# Editing an antibody against a Methanobacterium protein

The surface this antibody covers is an acidic, partly hydrophobic helix, together with its flanking loops, a neighboring strand and the end of another helix. It belongs to a dinitrogenase iron-molybdenum cofactor biosynthesis domain-containing protein from Methanobacterium.

Target sequence: MGDDQIKNILFPTEDEMGLNSPICPHFGKTPYLTLLKVEDDIIMDLKVFETQGRHAGGHATAAEVVLINDGDVVICGNLGGKAVEILGNGGVQVFSGANGTVSQAFHQWKNEDLKPGSLEPCTEGHH

Starting antibody Fv: VH: EVQLVESGGGLVQPGGSLRLSCAASGFTFSDYWMNWVRQAPGKGLEWVSYIRRSGSTSYYADSVKGRFTISRDNAKNSLYLQMNSLRAEDTAVYYCARDYLEPTSFVVMDHWGQGTLVTVSS VL: DIQLTQSPSSLSASVGDRVTITCQASQDVRGALNWYQQKPGKAPKLLIYDATNLQTGVPSRFSGSGSGTDFTFTISSLQPEDIATYYCQQTRLSSPFTFGGGTKVEIK

Structure prediction before any mutation:
């Protein structure tokens, strides 16, 4: 049985306030990632990951944190070409053009108001 | 106690196929990524493949891509490796290994099975 | 792919000696580097994760350091039970995982 019920949706966020956290406009520099576990469009769980200030010896990039946590979907405002490549190779669906809070971006995605992400580099030169 | 037990190894001719199994117990299998790692006799460790928790996404070393398929059945706590078009250089002990995942940091193979030997010889 | 070069490939030392093994990555792996011990006939055992962190239950004579491309594994005072082959491993998710070639440690 293929399970097309969506599972883990990640959002780059400015803080750790859950559904009320504003979307961080720059995925690669996001201070947090907020994960919604969703079954049949119902939010079943929420987790927040800090993507800066990790323990000594190393830490994952935002794209790598998405992969580590079995991300299925990323909903973001703007996303650089390197991150698009990493996520795409990992089978993660990317949607761009989101704004507002996590809650608002989630509803934009559910309503199909967001564009699928592009593999082409970002025009802002975030390399 | 975390246990990983591989099975299905044996002698097979070049061009043949073999399916390995890894039975997991003592932990919530569906919470972990799983790997296959192999070691040719007298040689070093070579990572073969990993599979994410749900089984939806898999990754392979270039040396096995297109010939090997990793899969899992979370209801049976089992990991599999289907090996097709086998070659002499696939002769190795095959280990399954569980990944400990620190959510913001790293991936590491914290528990390994005992291994199962695959010999590809005419 | 990210190649890991371990040095030396083998060494022989006396009980109580300080042993140092290096691992050099062909590309930046930040801190995504682990160290494993494999005794003859046994599966590998995790010693050091994320370059510097000692796994629970591993003796404090084992340590790791480094980041980026240059990593060091140290046994501060070699014991007879440390006879094994030691492997570094990188786990940077943008690439296939790879192991170093291994370092065989023996007591002379």
């Amino acid at each position: 049985m293929g399970d097309d019920q969506i599972k883990n949706i990640l959002f780059p966020t400015e803080d750790e306030m859950g559904l009320n956290s504003p979307i961080c406009p720059h995925f690669g520099k996001t201070p947090y990632l907020t994960l919604l576990k969703v079954e049949d469009d119902i939010i079943m769980d929420l987790k927040v990951f800090e993507t800066q200030g990790r323990h000594a010896g190393g830490h994952a990039t935002a794209a790598e944190v998405v992969l580590i946590n079995d991300g299925d979907v990323v909903i973001c405002g703007n996303l650089g070409g390197k991150a698009v490549e990493i996520l795409g190779n990992g089978g993660v669906q990317v949607f761009s053009g989101a704004n507002g809070t996590v809650s608002q971006a989630f509803h934009q995605w559910k309503n199909e108001d967001l564009k699928p992400g592009s593999l082409e580099p970002c025009t802002e030169g975030h390399h | 106690e975390v246990q990983l037990v591989e099975s299905g190894g044996g002698l097979v001719q070049p061009g043949g196929s073999l399916r390995l199994s890894c039975a997991a117990s003592g932990f919530t299998f569906s919470d972990y990524w799983m790997n296959w790692v192999r070691q040719a006799p007298g040689k070093g460790l070579e990572w073969v493949s990993y599979i994410r928790r749900s089984g939806s996404t898999s990754y392979y070393a270039d040396s096995v891509k297109g010939r090997f398929t990793i899969s899992r059945d979370n209801a049976k706590n089992s990991l599999y490796l289907q090996m097709n078009s086998l070659r002499a250089e696939d002769t190795a002990v095959y280990y399954c290994a569980r990944d400990y995942l620190e959510p913001t940091s790293f991936v590491v193979m914290d528990h390994w099975g005992q291994g199962t030997l695959v010999t590809v010889s005419s | 792919d990210i190649q890991l070069t371990q040095s030396p490939s083998s060494l022989s030392a006396s009980v109580g000696d300080r042993v140092t093994i290096t691992c050099q990555a062909s590309q930046d792996v930040r801190g995504a580097l682990n160290w494993y011990q494999q005794k003859p006939g046994k599966a590998p055992k995790l010693l050091i994760y994320d370059a510097t962190n000692l796994q629970t239950g591993v003796p404090s004579r084992f340590s790791g350091s480094g980041s980026g491309t240059d990593f060091t594994f140290t046994i501060s005072s070699l014991q007879p039970e440390d006879i094994a082959t030691y492997y570094c491993q990188q786990t940077r998710l943008s690439s296939p995982f790879t192991f170093g070639g291994g370092t065989k440690v023996e007591i002379k």

All structures and effects on binding here are computed estimates, untested by experiment. Antibody residues are marked heavy or light and numbered sequentially along each chain.

At the start, heavy Trp33 and light Leu93 rest against target Leu67 and Ile68. Around them, heavy Arg52 and Arg53 pair with target Asp70, and light Arg30 and Arg92 with target Glu64.

## Heavy p.Thr104Tyr and p.Val107Leu, light p.Arg30Gln and p.Leu93Lys

Would this candidate outcompete the starting design? No, it is predicted to lose badly.

Light Leu93 gives way to a charged side chain beside a hydrophobic patch, and light Arg30 loses the charge that pairs with target Glu64. Either could hurt, but the candidate has no reliable pose in which to check.

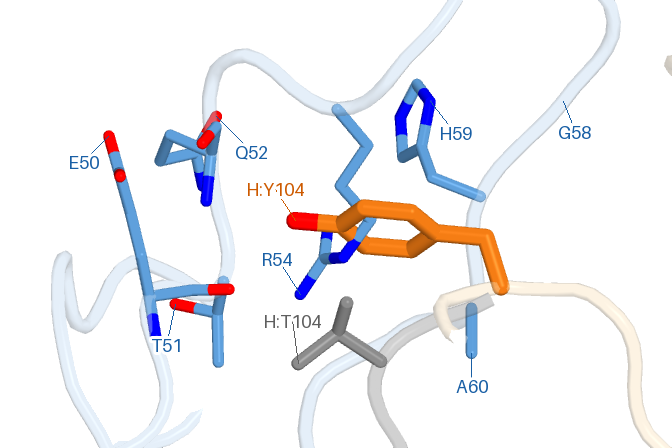
Heavy p.Thr104Tyr is overlaid on the earlier pose near target Glu50 and His59, with the old side chain gray, the new one orange and target residues blue. Each close-up shows one of several predicted models, with close polar atoms joined by dashes; the discussion ignores those that don't recur across predictions.

## Light p.Ser94His

Does histidine here raise affinity? Yes, predicted affinity improves, and the edit is carried forward.

Like serine, histidine lies against target Ile86, and its larger ring may cover that side chain better. Elsewhere, heavy Arg52 gains a salt bridge to target Asp72, so the benefit could be partly indirect.

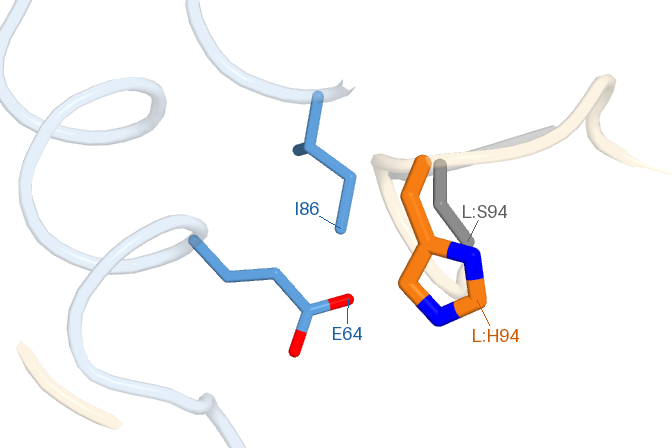
Light p.Ser94His is shown with target Glu64 and Ile86.

## Heavy p.Arg52Ser and p.Ser54Arg, light p.Arg30Gln and p.Gly31Arg

Is this binder better than the best design so far, worse, or equivalent? Far worse, by prediction.

Heavy Arg52 reaches target Asp72 and the backbone of target Gly71, probably too far for serine. A new arginine two positions along seems not to compensate, though the new contacts are uncertain.

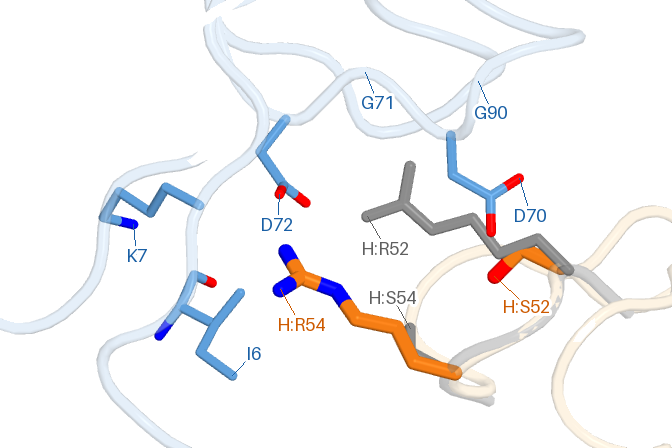
Heavy p.Arg52Ser and p.Ser54Arg are overlaid on the earlier pose near target Asp70 and Asp72.

## Heavy p.Thr104Val

Would valine here outcompete the best design so far? No, it is expected to lose.

Swapping a hydroxyl for a methyl keeps the contact with target Phe49 and adds one with target Val65. That looks helpful, so the contacts do not explain the loss.

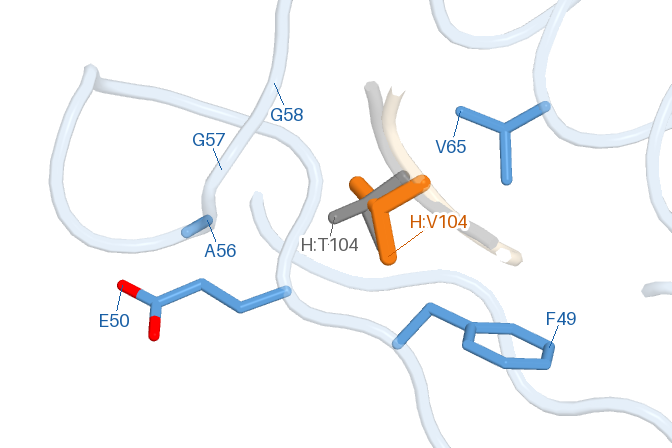
Heavy p.Thr104Val is shown with target Phe49 and Val65.

## Heavy p.Ser105Ile and p.Val107Leu, light p.Ala32Gly and p.Leu93Pro

Do these edits increase affinity? No, predicted affinity drops sharply.

Light Leu93 fits against the target helix and makes a backbone hydrogen bond to target Glu64. Proline lacks an amide hydrogen and constrains the loop, making it a suspect, though no dependable pose emerges to confirm this.

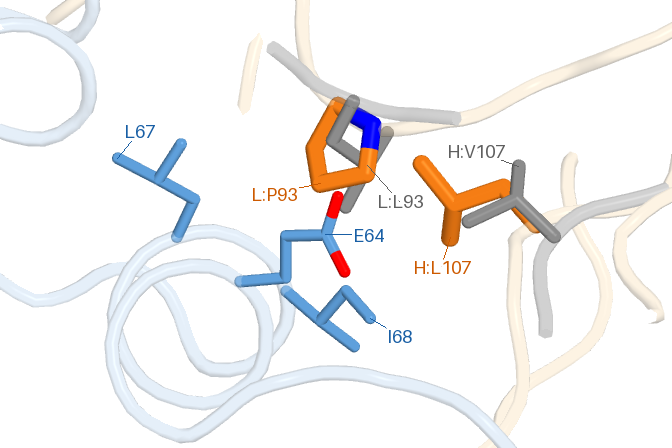
Light p.Leu93Pro and heavy p.Val107Leu appear with target Glu64, Leu67 and Ile68.

## Heavy p.Arg52Gln, p.Ser54Arg and p.Tyr59Phe, light p.Gly31Ala

Better, worse, or much the same? This is modeled as a much worse binder.

Its placement is uncertain, but neutral glutamine cannot reproduce the salt bridge from heavy Arg52 to target Asp72. The other replaced residues have little contact, which points toward the arginine without isolating it.

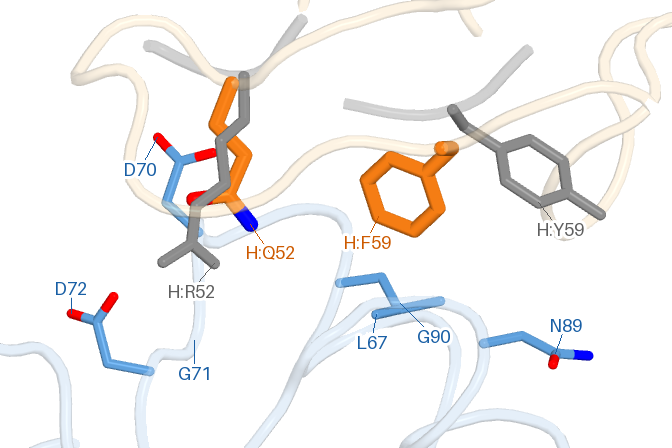
Heavy p.Arg52Gln and p.Tyr59Phe appear with target Asp70, Asp72 and Asn89.

## Heavy p.Thr57Ser and p.Pro103Thr, light p.Arg30Tyr and p.Arg92Pro

Could this candidate beat the best design so far? No, it is predicted to fall far behind.

The edits remove the charge that pairs light Arg92 with target Glu64, and the heavy Pro103 ring that meets target Phe49. Removing one proline and adding another may also reshape both loops, and no convincing pose remains.

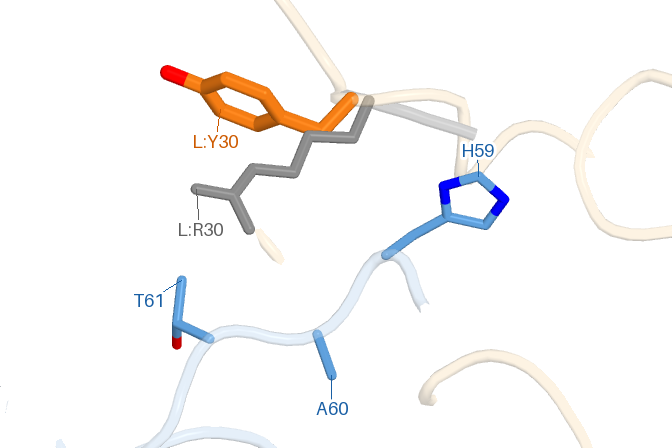
Light p.Arg30Tyr is overlaid on the earlier pose near target His59, Ala60 and Thr61.

## Heavy p.Trp33Ile, p.Thr57Leu and p.Glu102Trp, light p.Ala32Thr

Is there affinity to gain here? No, computed affinity falls steeply.

Heavy Trp33 covers target Leu67 and Ile68 while hydrogen bonding to target Asp70. Isoleucine has neither the broad ring nor its donor, which may contribute, although the new arrangement is unresolved.

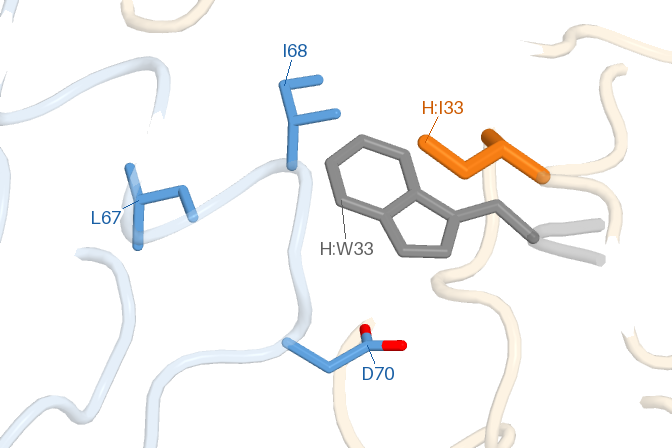
Heavy p.Trp33Ile is shown with target Leu67, Ile68 and Asp70.

## Heavy p.Thr104Asn

Does asparagine make a better, worse or equivalent binder? A far worse one is predicted.

Threonine leans on target Phe49, whereas asparagine leaves no trustworthy pose. Valine costs less here, suggesting that the branched shape and methyl it shares with threonine matter.

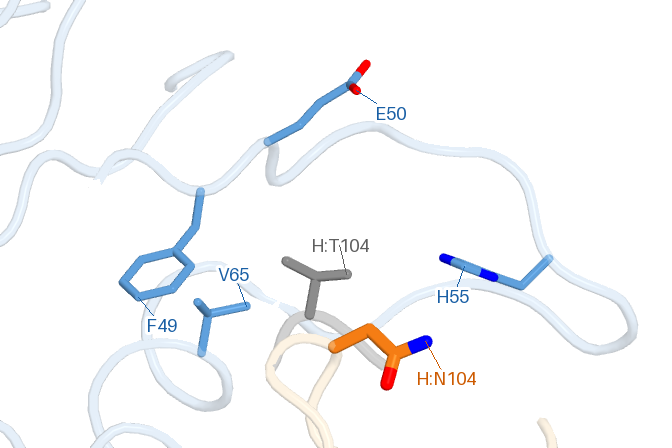
Heavy p.Thr104Asn is shown with target Phe49 and Val65.

## Heavy p.Arg53His and p.Ser105Phe, light p.Gly31Ala and p.Leu93Tyr

Would this candidate win against the best design so far? No, a heavy defeat is expected.

Heavy Arg53 pairs with target Asp70 and bonds to the backbone of target Ile68. Shorter, mostly neutral histidine is unlikely to do both, and the phenylalanine and tyrosine may crowd the interface, though their positions are uncertain.

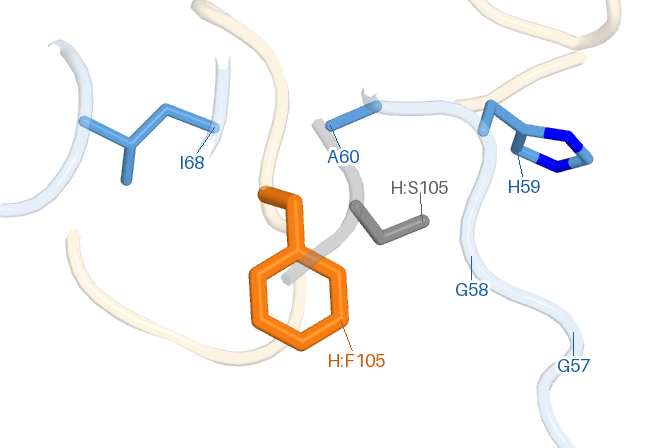
Heavy p.Ser105Phe is overlaid on the earlier pose near target His59 and Ile68.

## Heavy p.Glu102Asp, p.Thr104Val and p.Val107Thr, light p.Phe97Tyr

Does this combination raise affinity? Yes, modeled affinity improves, and all four edits are carried forward.

Heavy Val104 keeps the contact with target Phe49, heavy Asp102 still only grazes target Ile68, and light position 97 remains without steady contact. Heavy Thr107 touches target Ile68 less than valine does, and heavy Leu101 stops packing there. These contacts leave the gain unexplained. Since heavy p.Thr104Val loses alone, its companions apparently offset or change its effect.

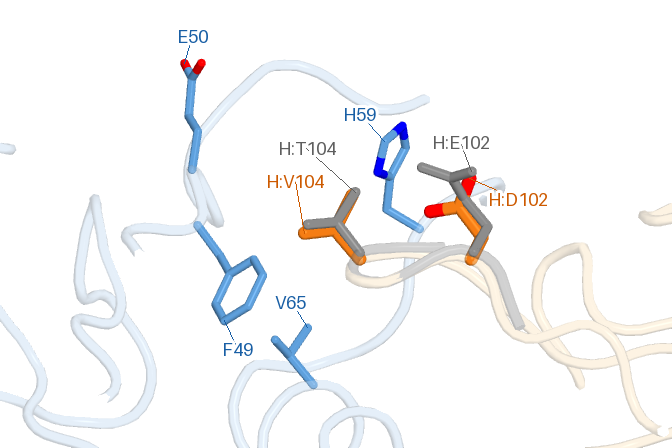
Heavy p.Thr104Val and p.Glu102Asp appear with target Phe49, His59 and Val65.

## Heavy p.Arg52Trp, p.Arg53Asn and p.Phe106Ser, light p.Arg30Asn

Is this better than the best design so far, worse, or level? The prediction is far worse.

The edits remove the charges facing target Asp70 and Asp72, along with the heavy Phe106 ring that lies along target Gly58 to Ala60. Without a credible pose, blame cannot be divided.

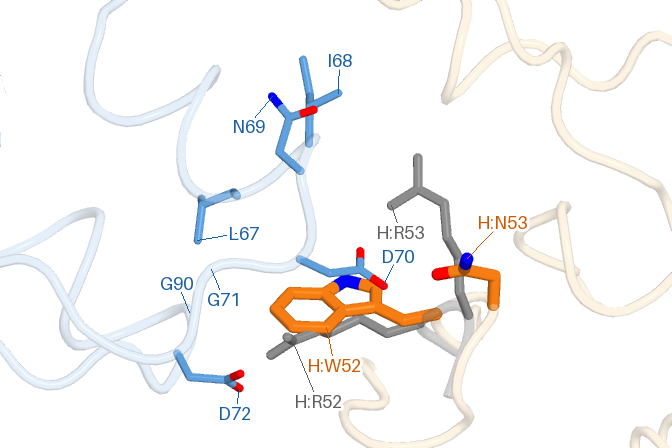
Heavy p.Arg52Trp and p.Arg53Asn are overlaid on the earlier pose near target Asp70 and Asp72.

## Heavy p.Asp102Ala and p.Val104Thr, light p.Arg92His and p.Leu93Gln

Would this candidate outcompete the best design so far? No, it is predicted to trail by a wide margin.

Light Arg92 and Leu93 supply charge and hydrophobic cover around target Glu64. Histidine and glutamine probably weaken both, though the new contacts cannot be assigned.

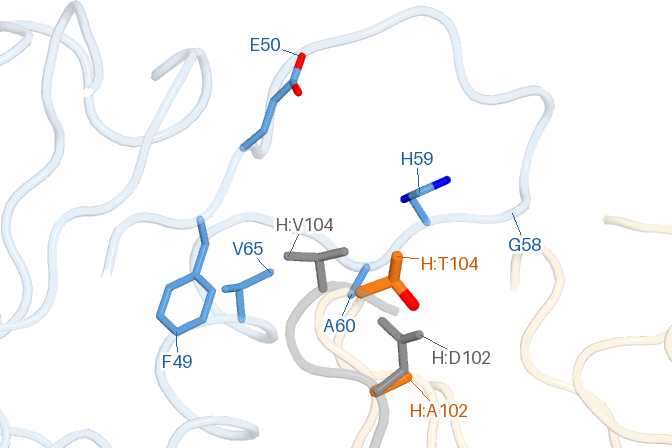
Heavy p.Val104Thr and p.Asp102Ala are overlaid on the earlier pose near target Phe49 and His59.

## Heavy p.Arg52Tyr, p.Arg53Ile and p.Tyr59Ile, light p.Leu93Ala

Do these edits strengthen binding? No, predicted binding is much weaker.

Both heavy arginines lose their charge, and light Ala93 offers target Leu67 and Ile68 little surface. Heavy Tyr59, which now hydrogen bonds to the backbone of target Gly90, also goes. Any of these could explain why no clear pose forms.

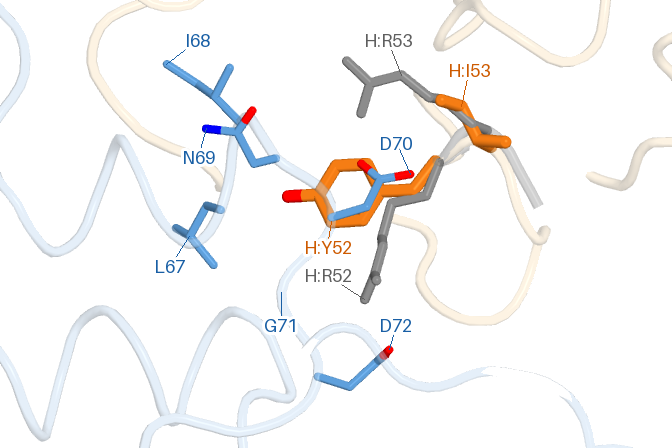
Heavy p.Arg52Tyr and p.Arg53Ile are overlaid on the earlier pose near target Ile68, Asp70 and Asp72.

## Heavy p.Arg52Leu

Is leucine better, worse or equivalent? It is computed to be far worse.

Its side chain can neither pair with target Asp72 nor bond to the backbone of target Asp70 and Gly71. This edit alone leaves the pose unreliable, suggesting that losing heavy Arg52 also hurts the earlier combinations.

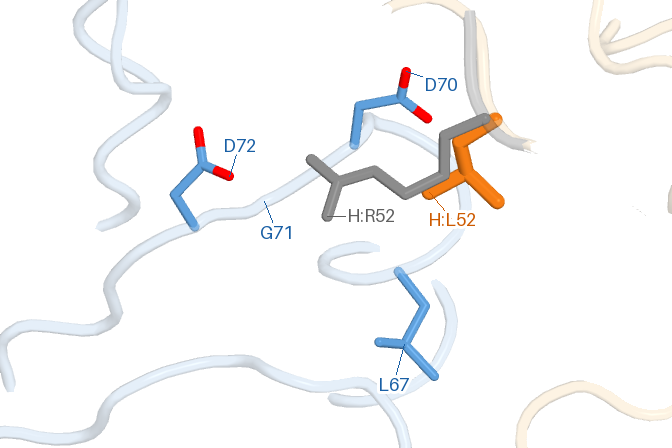
Heavy p.Arg52Leu is overlaid on the earlier pose near target Asp70, Gly71 and Asp72.

## Heavy p.Asp102Glu and p.Val104Thr, light p.His94Ser and p.Tyr97Phe

Would restoring these starting residues beat the best design so far? No, the candidate is expected to lose badly.

Light Ser94 still meets target Ile86, heavy Thr104 touches target Val65 as well as Phe49, and heavy Leu101 returns to target Ile68. However, heavy Tyr59 loses its hydrogen bond and packing at target Gly90, which may outweigh those additions.

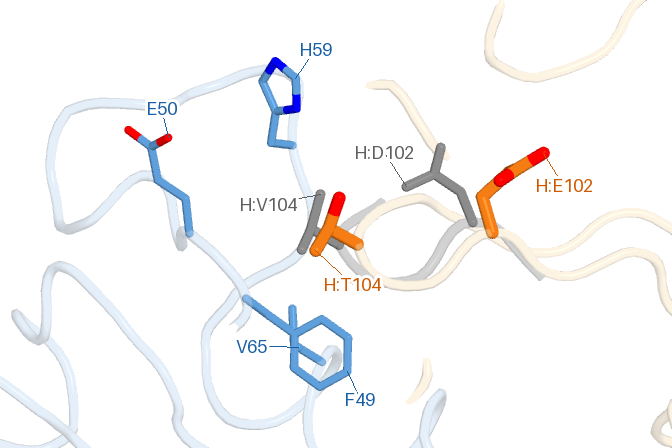
Heavy p.Val104Thr and p.Asp102Glu appear with target Phe49, His59 and Val65.

## What this target wants

The best design overall carries heavy p.Glu102Asp, p.Thr104Val and p.Val107Thr with light p.Ser94His and p.Phe97Tyr. It is predicted to bind far better than the start, with moderate confidence in its interface.

Final sequence: VH: EVQLVESGGGLVQPGGSLRLSCAASGFTFSDYWMNWVRQAPGKGLEWVSYIRRSGSTSYYADSVKGRFTISRDNAKNSLYLQMNSLRAEDTAVYYCARDYLDPVSFTVMDHWGQGTLVTVSS VL: DIQLTQSPSSLSASVGDRVTITCQASQDVRGALNWYQQKPGKAPKLLIYDATNLQTGVPSRFSGSGSGTDFTFTISSLQPEDIATYYCQQTRLHSPYTFGGGTKVEIK

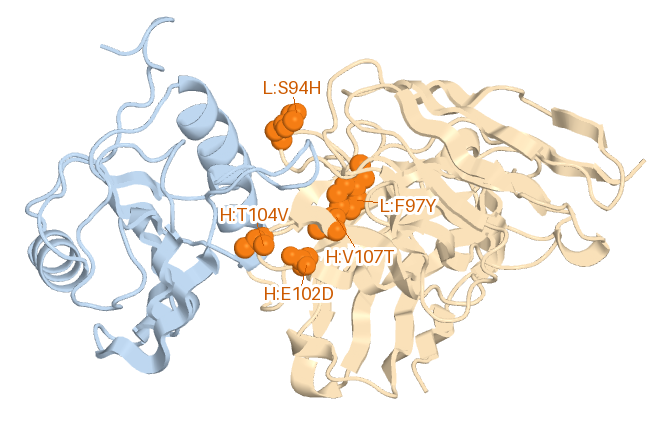
The final complex shows the target in pale blue, the antibody in pale orange and side chains changed from the start as orange spheres.

The predictions favor a hydrophobic center bordered by positive charge. Heavy Trp33 and light Leu93 cover target Leu67 and Ile68, while heavy Arg52, heavy Arg53 and light Arg92 meet target Asp72, Asp70 and Glu64, respectively. Of these antibody residues, only heavy Arg52 is tested alone.

At the edges, they favor light His94 against target Ile86 and a small branched residue at heavy position 104 against target Phe49, with valine succeeding only alongside its companion edits. Aromatic heavy Tyr59 and Phe106 lie against the target's glycines in the final model.

The predictions argue against asparagine at heavy position 104, against neutralizing those arginines, and, less directly, against replacing the central tryptophan or leucine.